# Substitutions in a minibinder against a DUF559 domain-containing protein

Target, a DUF559 domain-containing protein from a Caulobacteraceae bacterium: MKPATKFEILWRSLGGCELKKEYQFAPKRKFRMDYYGETNGKRFCVELEGGIYVRGRHTRPSGFLRDMEKYNLAAQLGIFVFRIPSHNISAEWIVPILKGLK

Starting minibinder: GRARILREIAVAKWGVRRLERMERRGDPTLDSLDELARELAEGLDGFDDLLRQAVSARTGGRPPTARERLRTELKVAEAYARVAEEEDAELAAQ

Predicted structure:
Amino acid sequence: MKPATKFEILWRSLGGCELKKEYQFAPKRKFRMDYYGETNGKRFCVELEGGIYVRGRHTRPSGFLRDMEKYNLAAQLGIFVFRIPSHNISAEWIVPILKGLK
Amino acid sequence: GRARILREIAVAKWGVRRLERMERRGDPTLDSLDELARELAEGLDGFDDLLRQAVSARTGGRPPTARERLRTELKVAEAYARVAEEEDAELAAQ
Repeated sequence: MKPATKFEILWRSLGGCELKKEYQFAPKRKFRMDYYGETNGKRFCVELEGGIYVRGRHTRPSGFLRDMEKYNLAAQLGIFVFRIPSHNISAEWIVPILKGLK
Repeated sequence: GRARILREIAVAKWGVRRLERMERRGDPTLDSLDELARELAEGLDGFDDLLRQAVSARTGGRPPTARERLRTELKVAEAYARVAEEEDAELAAQ
């Protein structure tokens, strides 16, 4: 089962709100969030992060810096950024997010 | 029970949709039936895993009541069916 499919099923199963996929949160920037939602007056996104256990792990400076820029911009726009490791999509990672959005 | 039937229908519907996508993308063969069987088996295992996690989240780790388990099974089956429909719609738009 693909990580995105697993996340979407589990998110809905646990009572998560509707999400928009591949959401461009800033109209003049090409940044896209894997998932974006609005609930209880809060704007948020969920990012499924791959490649974190490579000995090997993803350490390209340009990708890392672009992620910093993206997440700082989300913070400036009042968008909470949540991140889940794509290799471990689970209720352990999702439930705290749902609690934080209540 | 009813939740088990809904789970099997949702997973089977998802598997049929995957076979249809394989046919649209190329030249599906008799190997497509073996692939579908594998996809359905993986889907059933995936459902059971997601159900265990959803039940544990609702109960804090204690054993669920029959009502809690049934309600959670229905929610997982509905979510499974909804995601399958969305994936089909996404592929049709490509």

The target site combines hydrophobic Ile9 and Leu10 with polar or charged Thr5, Lys6, Glu8 and Arg12 along a helical stretch. Met1, Lys21, Ser90 and Ala91 extend this surface, which the 94-residue binder meets mainly through helices 3 and 4.

All structures and binding effects here are a prediction model's presumably reasonable estimates, not measurements. Each mutant is built from and compared with the working design, the best so far.

## 1. V76A and A79V

In binder helix 4, Val76 grazes target Ile9 and Ser13, while Ala79 rests against Ile9 and Arg12. If the binder takes on V76A and A79V, its engagement will likely be severely impaired. No reliable complex emerges, and the starting design stays. A branched valine may crowd position 79, although trimming Val76 could also be responsible.

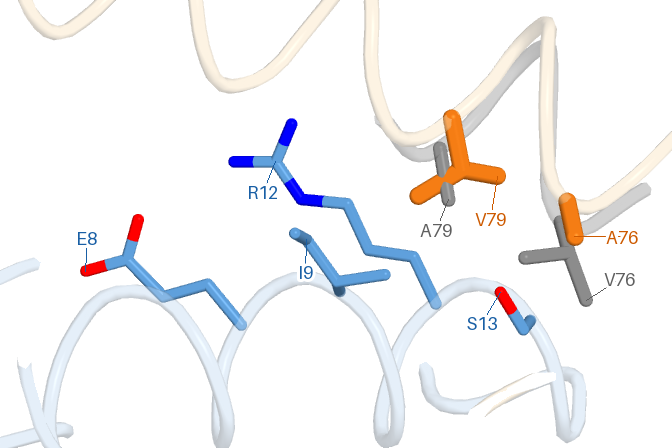
A79V and V76A beside target Glu8, Ile9, Arg12 and Ser13, with old side chains gray, new ones orange and target residues blue. These views use one predicted model apiece and draw its polar contacts as dashes; the text follows the consensus of the predictions, so the two can differ.

## 2. A79K and R82M

Binder Ala79 touches target Ile9 and Arg12; binder Arg82 lies against the like-charged Arg12 and forms a salt bridge with target Glu18. Given A79K and R82M, the model would expect essentially unaltered binding, so neither is kept.

Lys79 lies along target Arg12 and Ser13, while Met82 has no lasting contact. Binder Lys75 gains packing against Ser13, and binder Glu86 loses its bridge to target Lys21. Relief of repulsion may offset the lost salt bridges.

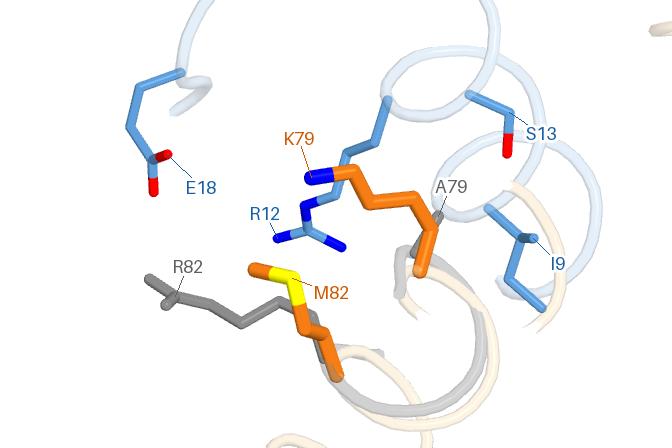
A79K and R82M with target Ile9, Arg12, Ser13 and Glu18.

## 3. D49R and E87G

Asp49 in binder helix 3 pairs with target Lys6, and Glu87 in helix 4 hydrogen-bonds to target Thr5. With D49R and E87G installed, the mutant is predicted to be a far inferior binder and is discarded.

The model cannot place it with confidence. Arginine could repel Lys6, while glycine removes a hydrogen-bonding side chain and may loosen the helix; either could explain the loss.

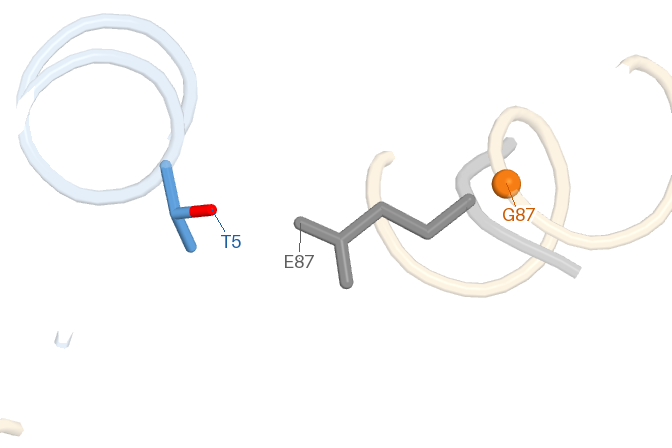
E87G beside target Thr5.

## 4. Q53N and A54L

In binder helix 3, Gln53 contacts target Ser90 and hydrogen-bonds to the Ala91 backbone, while Ala54 just reaches target Leu14. If the binder adopts Q53N and A54L, its engagement is expected to weaken, so the pair is dropped.

Asn53 keeps the hydrogen bond, and Leu54 settles against target Leu10, Ser13 and Leu14. These added contacts do not explain the decline, though the shorter amide or bulkier leucine might strain the fit.

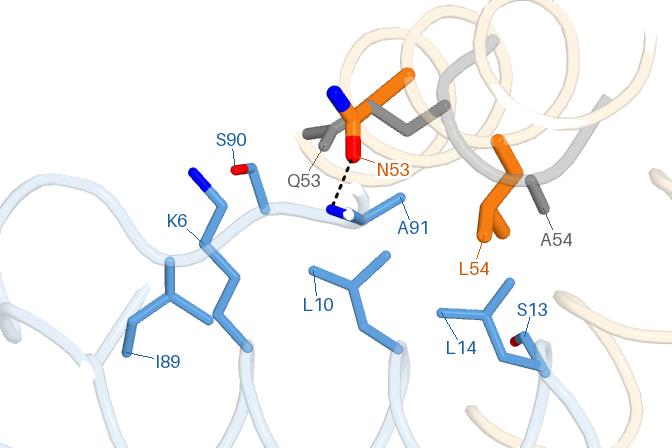
Q53N and A54L with target residues including Leu10, Ser13, Leu14, Ser90 and Ala91.

## 5. A54Y and E86D

Binder Ala54 brushes target Leu14, and binder Glu86 bridges target Arg12 and Lys21 while lying near Glu8. Given A54Y and E86D, the model would expect greatly diminished binding, and neither is retained.

No dependable binding mode is found. Tyrosine may be too large for position 54, and aspartate, one methylene shorter than glutamate, may reach its basic partners less easily.

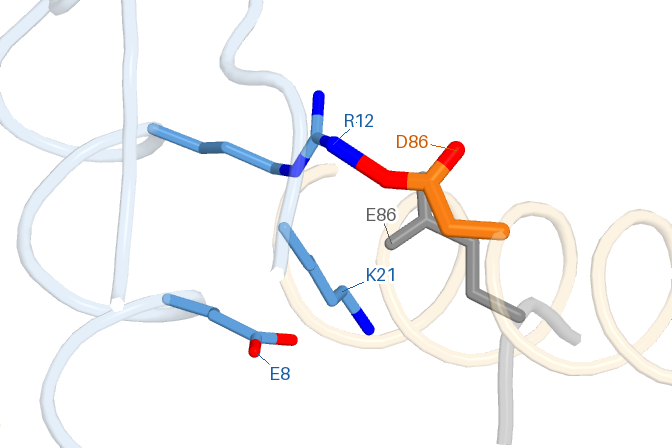
E86D with target Glu8, Arg12 and Lys21.

## 6. Q53L and A57S

Binder Gln53 bonds to the backbone of target Ala91; a turn away, Ala57 lightly touches target Leu14, Ala91 and Val95. With Q53L and A57S installed, the mutant is modelled as a much poorer binder and is set aside.

Its placement becomes uncertain. Leucine cannot supply the side-chain hydrogen bond, and serine brings a hydroxyl into nonpolar surroundings, so both may contribute.

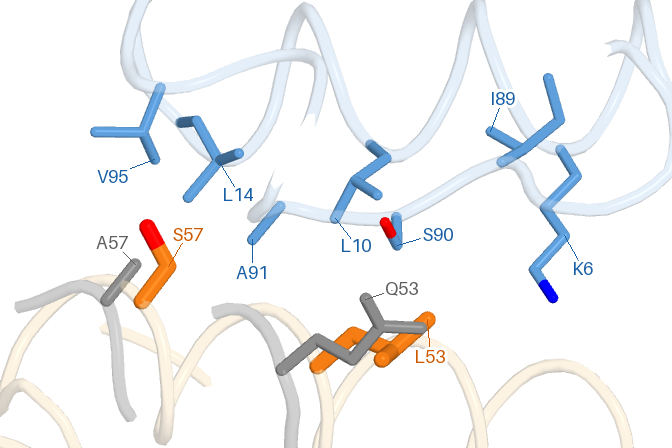
Q53L and A57S with target residues including Leu14, Ser90, Ala91 and Val95.

## 7. D45E and R82E

Asp45, in a binder loop, has no stable target contact. Binder Arg82 pairs with target Glu18 but also abuts Arg12. If the binder takes on D45E and R82E, its predicted engagement is enhanced, and this mutant becomes the working design.

Glu82 now forms a salt bridge with Arg12. Binder Val83 gains packing against target Thr5 and Arg12, as does binder Glu87 against Thr5, although Glu86 loses target Lys21. Turning repulsion into attraction is the likeliest explanation, since Glu45 still lacks a steady partner, but the substitutions are not tested separately.

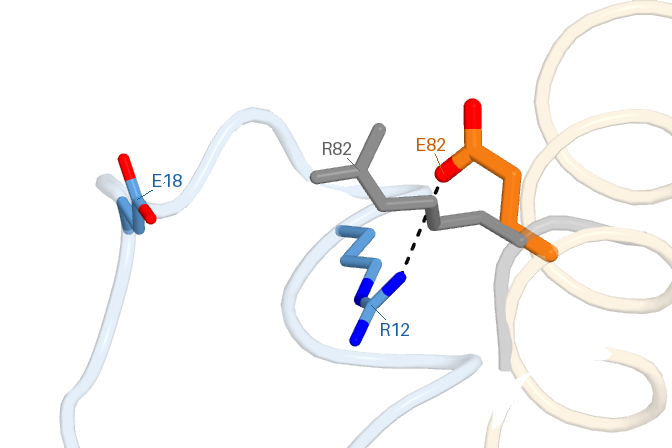
R82E with target Arg12 and Glu18.

## 8. E82V and E86H

Binder Glu82 and Glu86 both form salt bridges with target Arg12. Given E82V and E86H, the model would expect diminished binding, so both glutamates stay.

Val82 leans on Arg12, His86 hardly reaches it, and binder Val83 loses its packing there. Nonpolar contact appears to be a poor replacement for charge pairing.

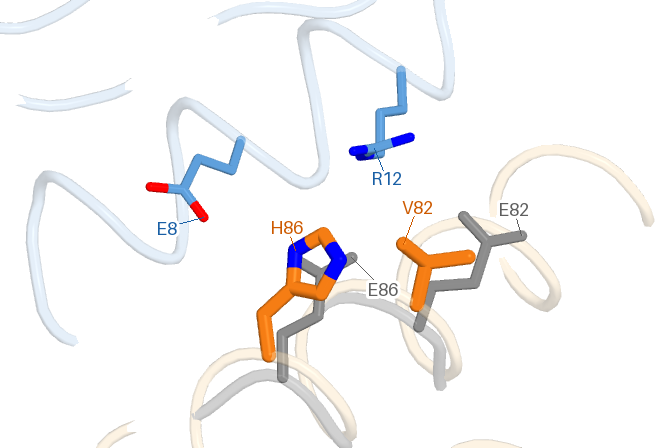
E86H and E82V with target Glu8 and Arg12.

## 9. E82I and E86D

The same binder glutamates, both paired with target Arg12, change again. With E82I and E86D installed, the mutant is computed to be an inferior binder and is not kept.

Ile82 contacts Arg12, but binder Val83 no longer packs there. Asp86 loses the salt bridge while remaining near target Glu8, so it probably pays for its negative charge without the compensating attraction.

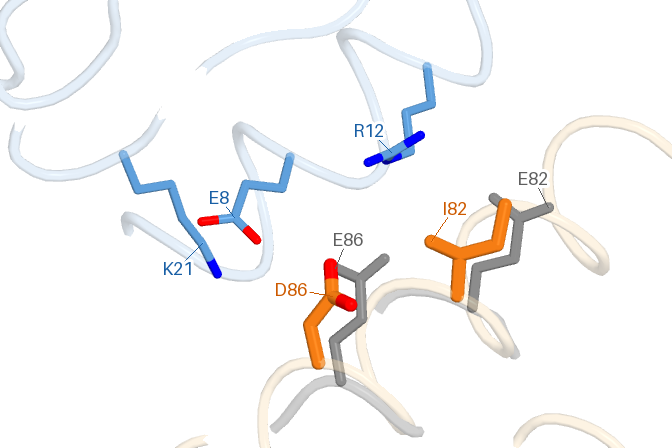
E86D and E82I with target Glu8, Arg12 and Lys21.

## 10. E87D and E90W

Binder Glu87 lies against target Thr5 and hydrogen-bonds to it, while binder Glu90 pairs with target Lys21. If the binder acquires E87D and E90W, its modelled engagement is impaired, and the working design stands.

Neither new residue holds a target contact. Aspartate is presumably too short to reach Thr5, and tryptophan offers Lys21 no opposite charge.

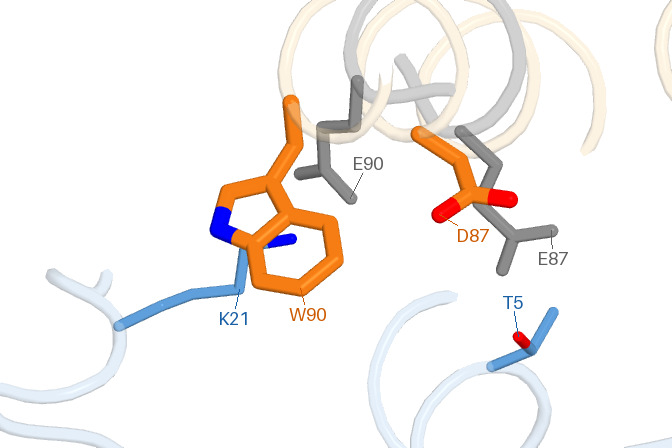
E87D and E90W with target Thr5 and Lys21.

## 11. V76L and V83K

Binder Val76 skims target Ile9 and Ser13, whereas Val83 nestles among target Thr5, Glu8, Ile9 and Arg12. Given V76L and V83K, the model would expect weaker binding, so both valines remain.

Leu76 meets Ser13, and Lys83 gains a salt bridge with Glu8 but leaves Arg12 and approaches the like-charged target Lys21. Binder Glu87 loses its hold on Thr5, and binder Leu50 its contact with target Met1. The long lysine may disturb more than its bridge repays, though Leu76 could share the blame.

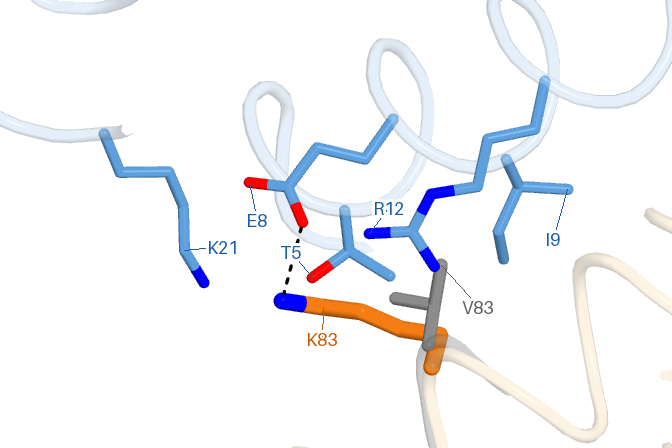
V83K with target Thr5, Glu8, Ile9, Arg12 and Lys21.

## 12. R4Q and L6R

Arg4 and Leu6, in binder helix 1, make no persistent target contact. With R4Q and L6R installed, the mutant is predicted to be a far superior binder and becomes the working design.

Neither new residue engages the target, but binder Glu45 now rests against target Met1 and hydrogen-bonds to its backbone. An indirect effect on the binder's fold or orientation is plausible; contacts at the substituted positions cannot explain the gain.

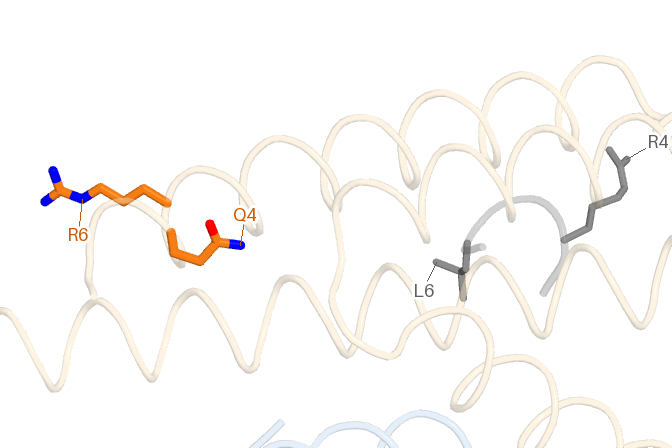
R4Q and L6R, with the old binder overlaid on the new pose and no target residue close enough to draw.

## 13. L50F and A54R

Binder Leu50 sits among target Met1, Lys6, Ile9 and Leu10, and binder Ala54 grazes target Leu14. If the binder takes on L50F and A54R, its engagement is expected to suffer greatly, and both are rejected.

The model finds no convincing complex. Phenylalanine may overfill the space that leucine occupies, while arginine brings bulk and charge to a hydrophobic patch.

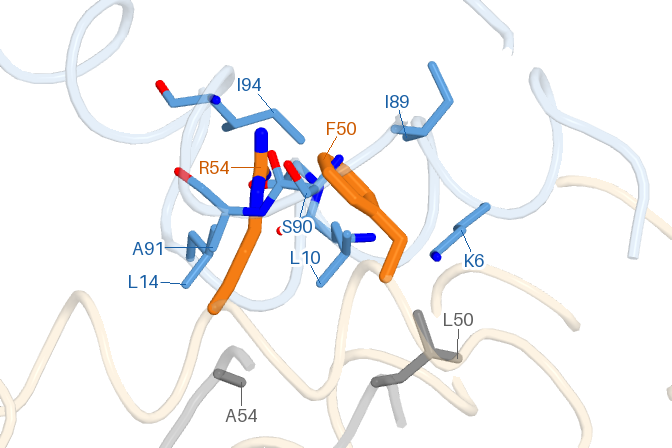
L50F and A54R overlaid on the earlier design's pose, with target residues including Lys6, Leu10 and Leu14.

## 14. G43R and E78R

Gly43 in binder helix 2 and Glu78 in helix 4 have no regular target partners. Given G43R and E78R, the model would expect about the same binding, and the working design is unchanged. Neither arginine gains a contact, which probably explains why the added positive charge is tolerated.

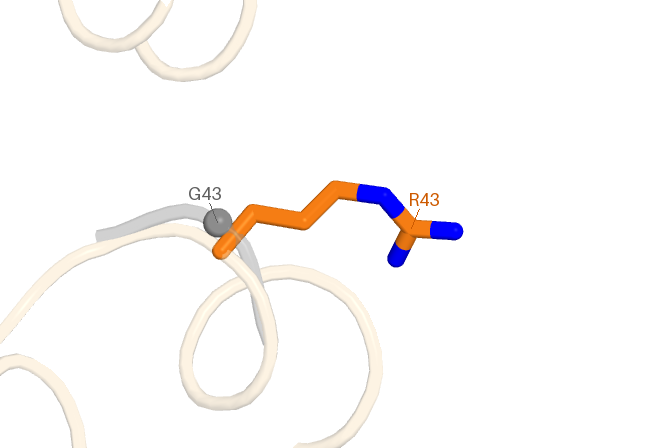
G43R, with no target residue near enough to draw.

## 15. E86D and E87D

Binder Glu86 pairs with target Arg12 near Glu8, and binder Glu87 hydrogen-bonds to target Thr5. With E86D and E87D installed, the mutant is predicted to be a much weaker binder and is discarded.

Asp86 retains the Arg12 bridge here, but Asp87 loses Thr5 and sits near the like-charged Glu8. Because overall charge is conserved, side-chain reach seems important, perhaps along with aspartate's lower helix propensity.

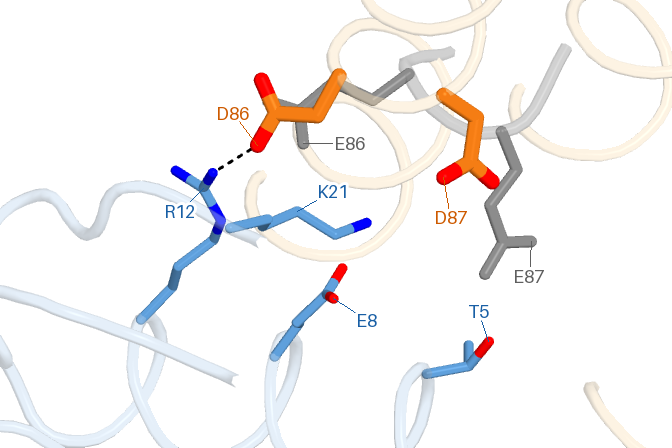
E86D and E87D with target Thr5, Glu8, Arg12 and Lys21.

## 16. E20R and K75R

Glu20 in binder helix 1 lacks a steady target contact, and Lys75 in helix 4 only brushes target Ser13. If the binder adopts E20R and K75R, its predicted engagement is roughly preserved, and neither is carried forward.

Binder Arg75 hydrogen-bonds to the backbone of target Arg12 and lies against Ser13, while binder Arg20 stays unengaged. The new contacts bring no evident gain, possibly because ordering a flexible side chain has its own cost.

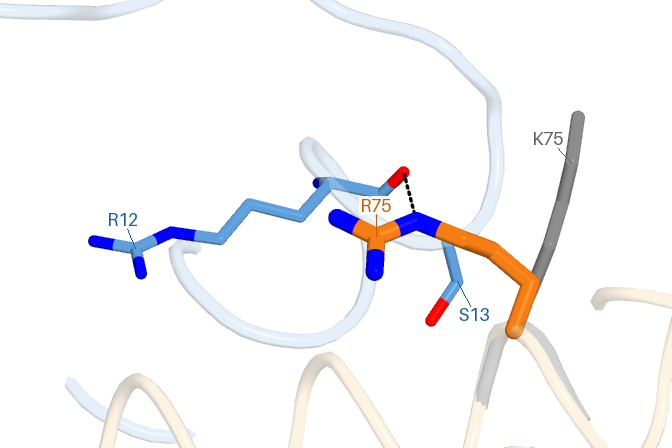
K75R with target Arg12 and Ser13.

## The final design and what the predictions favor

The best design is mutant 12, which carries R4Q, L6R, D45E and R82E and is predicted to bind far better than the start, with a confidently modelled interface.

Final sequence: GRAQIRREIAVAKWGVRRLERMERRGDPTLDSLDELARELAEGLEGFDDLLRQAVSARTGGRPPTARERLRTELKVAEAYAEVAEEEDAELAAQ

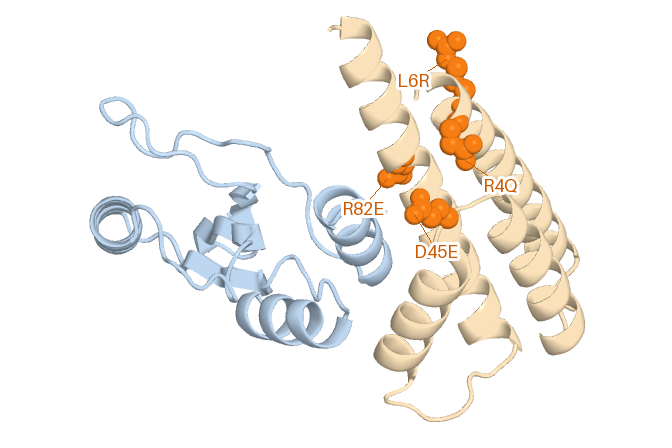
The final complex, with the target pale blue, the binder pale orange and side chains that differ from the start as orange spheres.

The predictions favor a compact hydrophobic center, with binder Leu50, Ala79, Tyr80 and Val83 surrounding target Ile9. Acidic binder residues line its edge: Asp49 for target Lys6, Glu82 and Glu86 for Arg12, and Glu90 for Lys21. Binder Glu87 hydrogen-bonds to target Thr5, while Gln53 and Glu45 secure the target backbone at Ala91 and Met1, respectively. Away from the interface, binder Gln4 and Arg6 are favored together for unclear reasons.

Because substitutions come in pairs, advice on single positions remains an inference. The predictions disfavor bulky residues at binder position 54, phenylalanine at 50, lysine at 83, loss of the amide at 53 and charge reversal at 49. They also argue against shortening or neutralizing the target-facing glutamates of helix 4, which appear to need both their charge and their reach.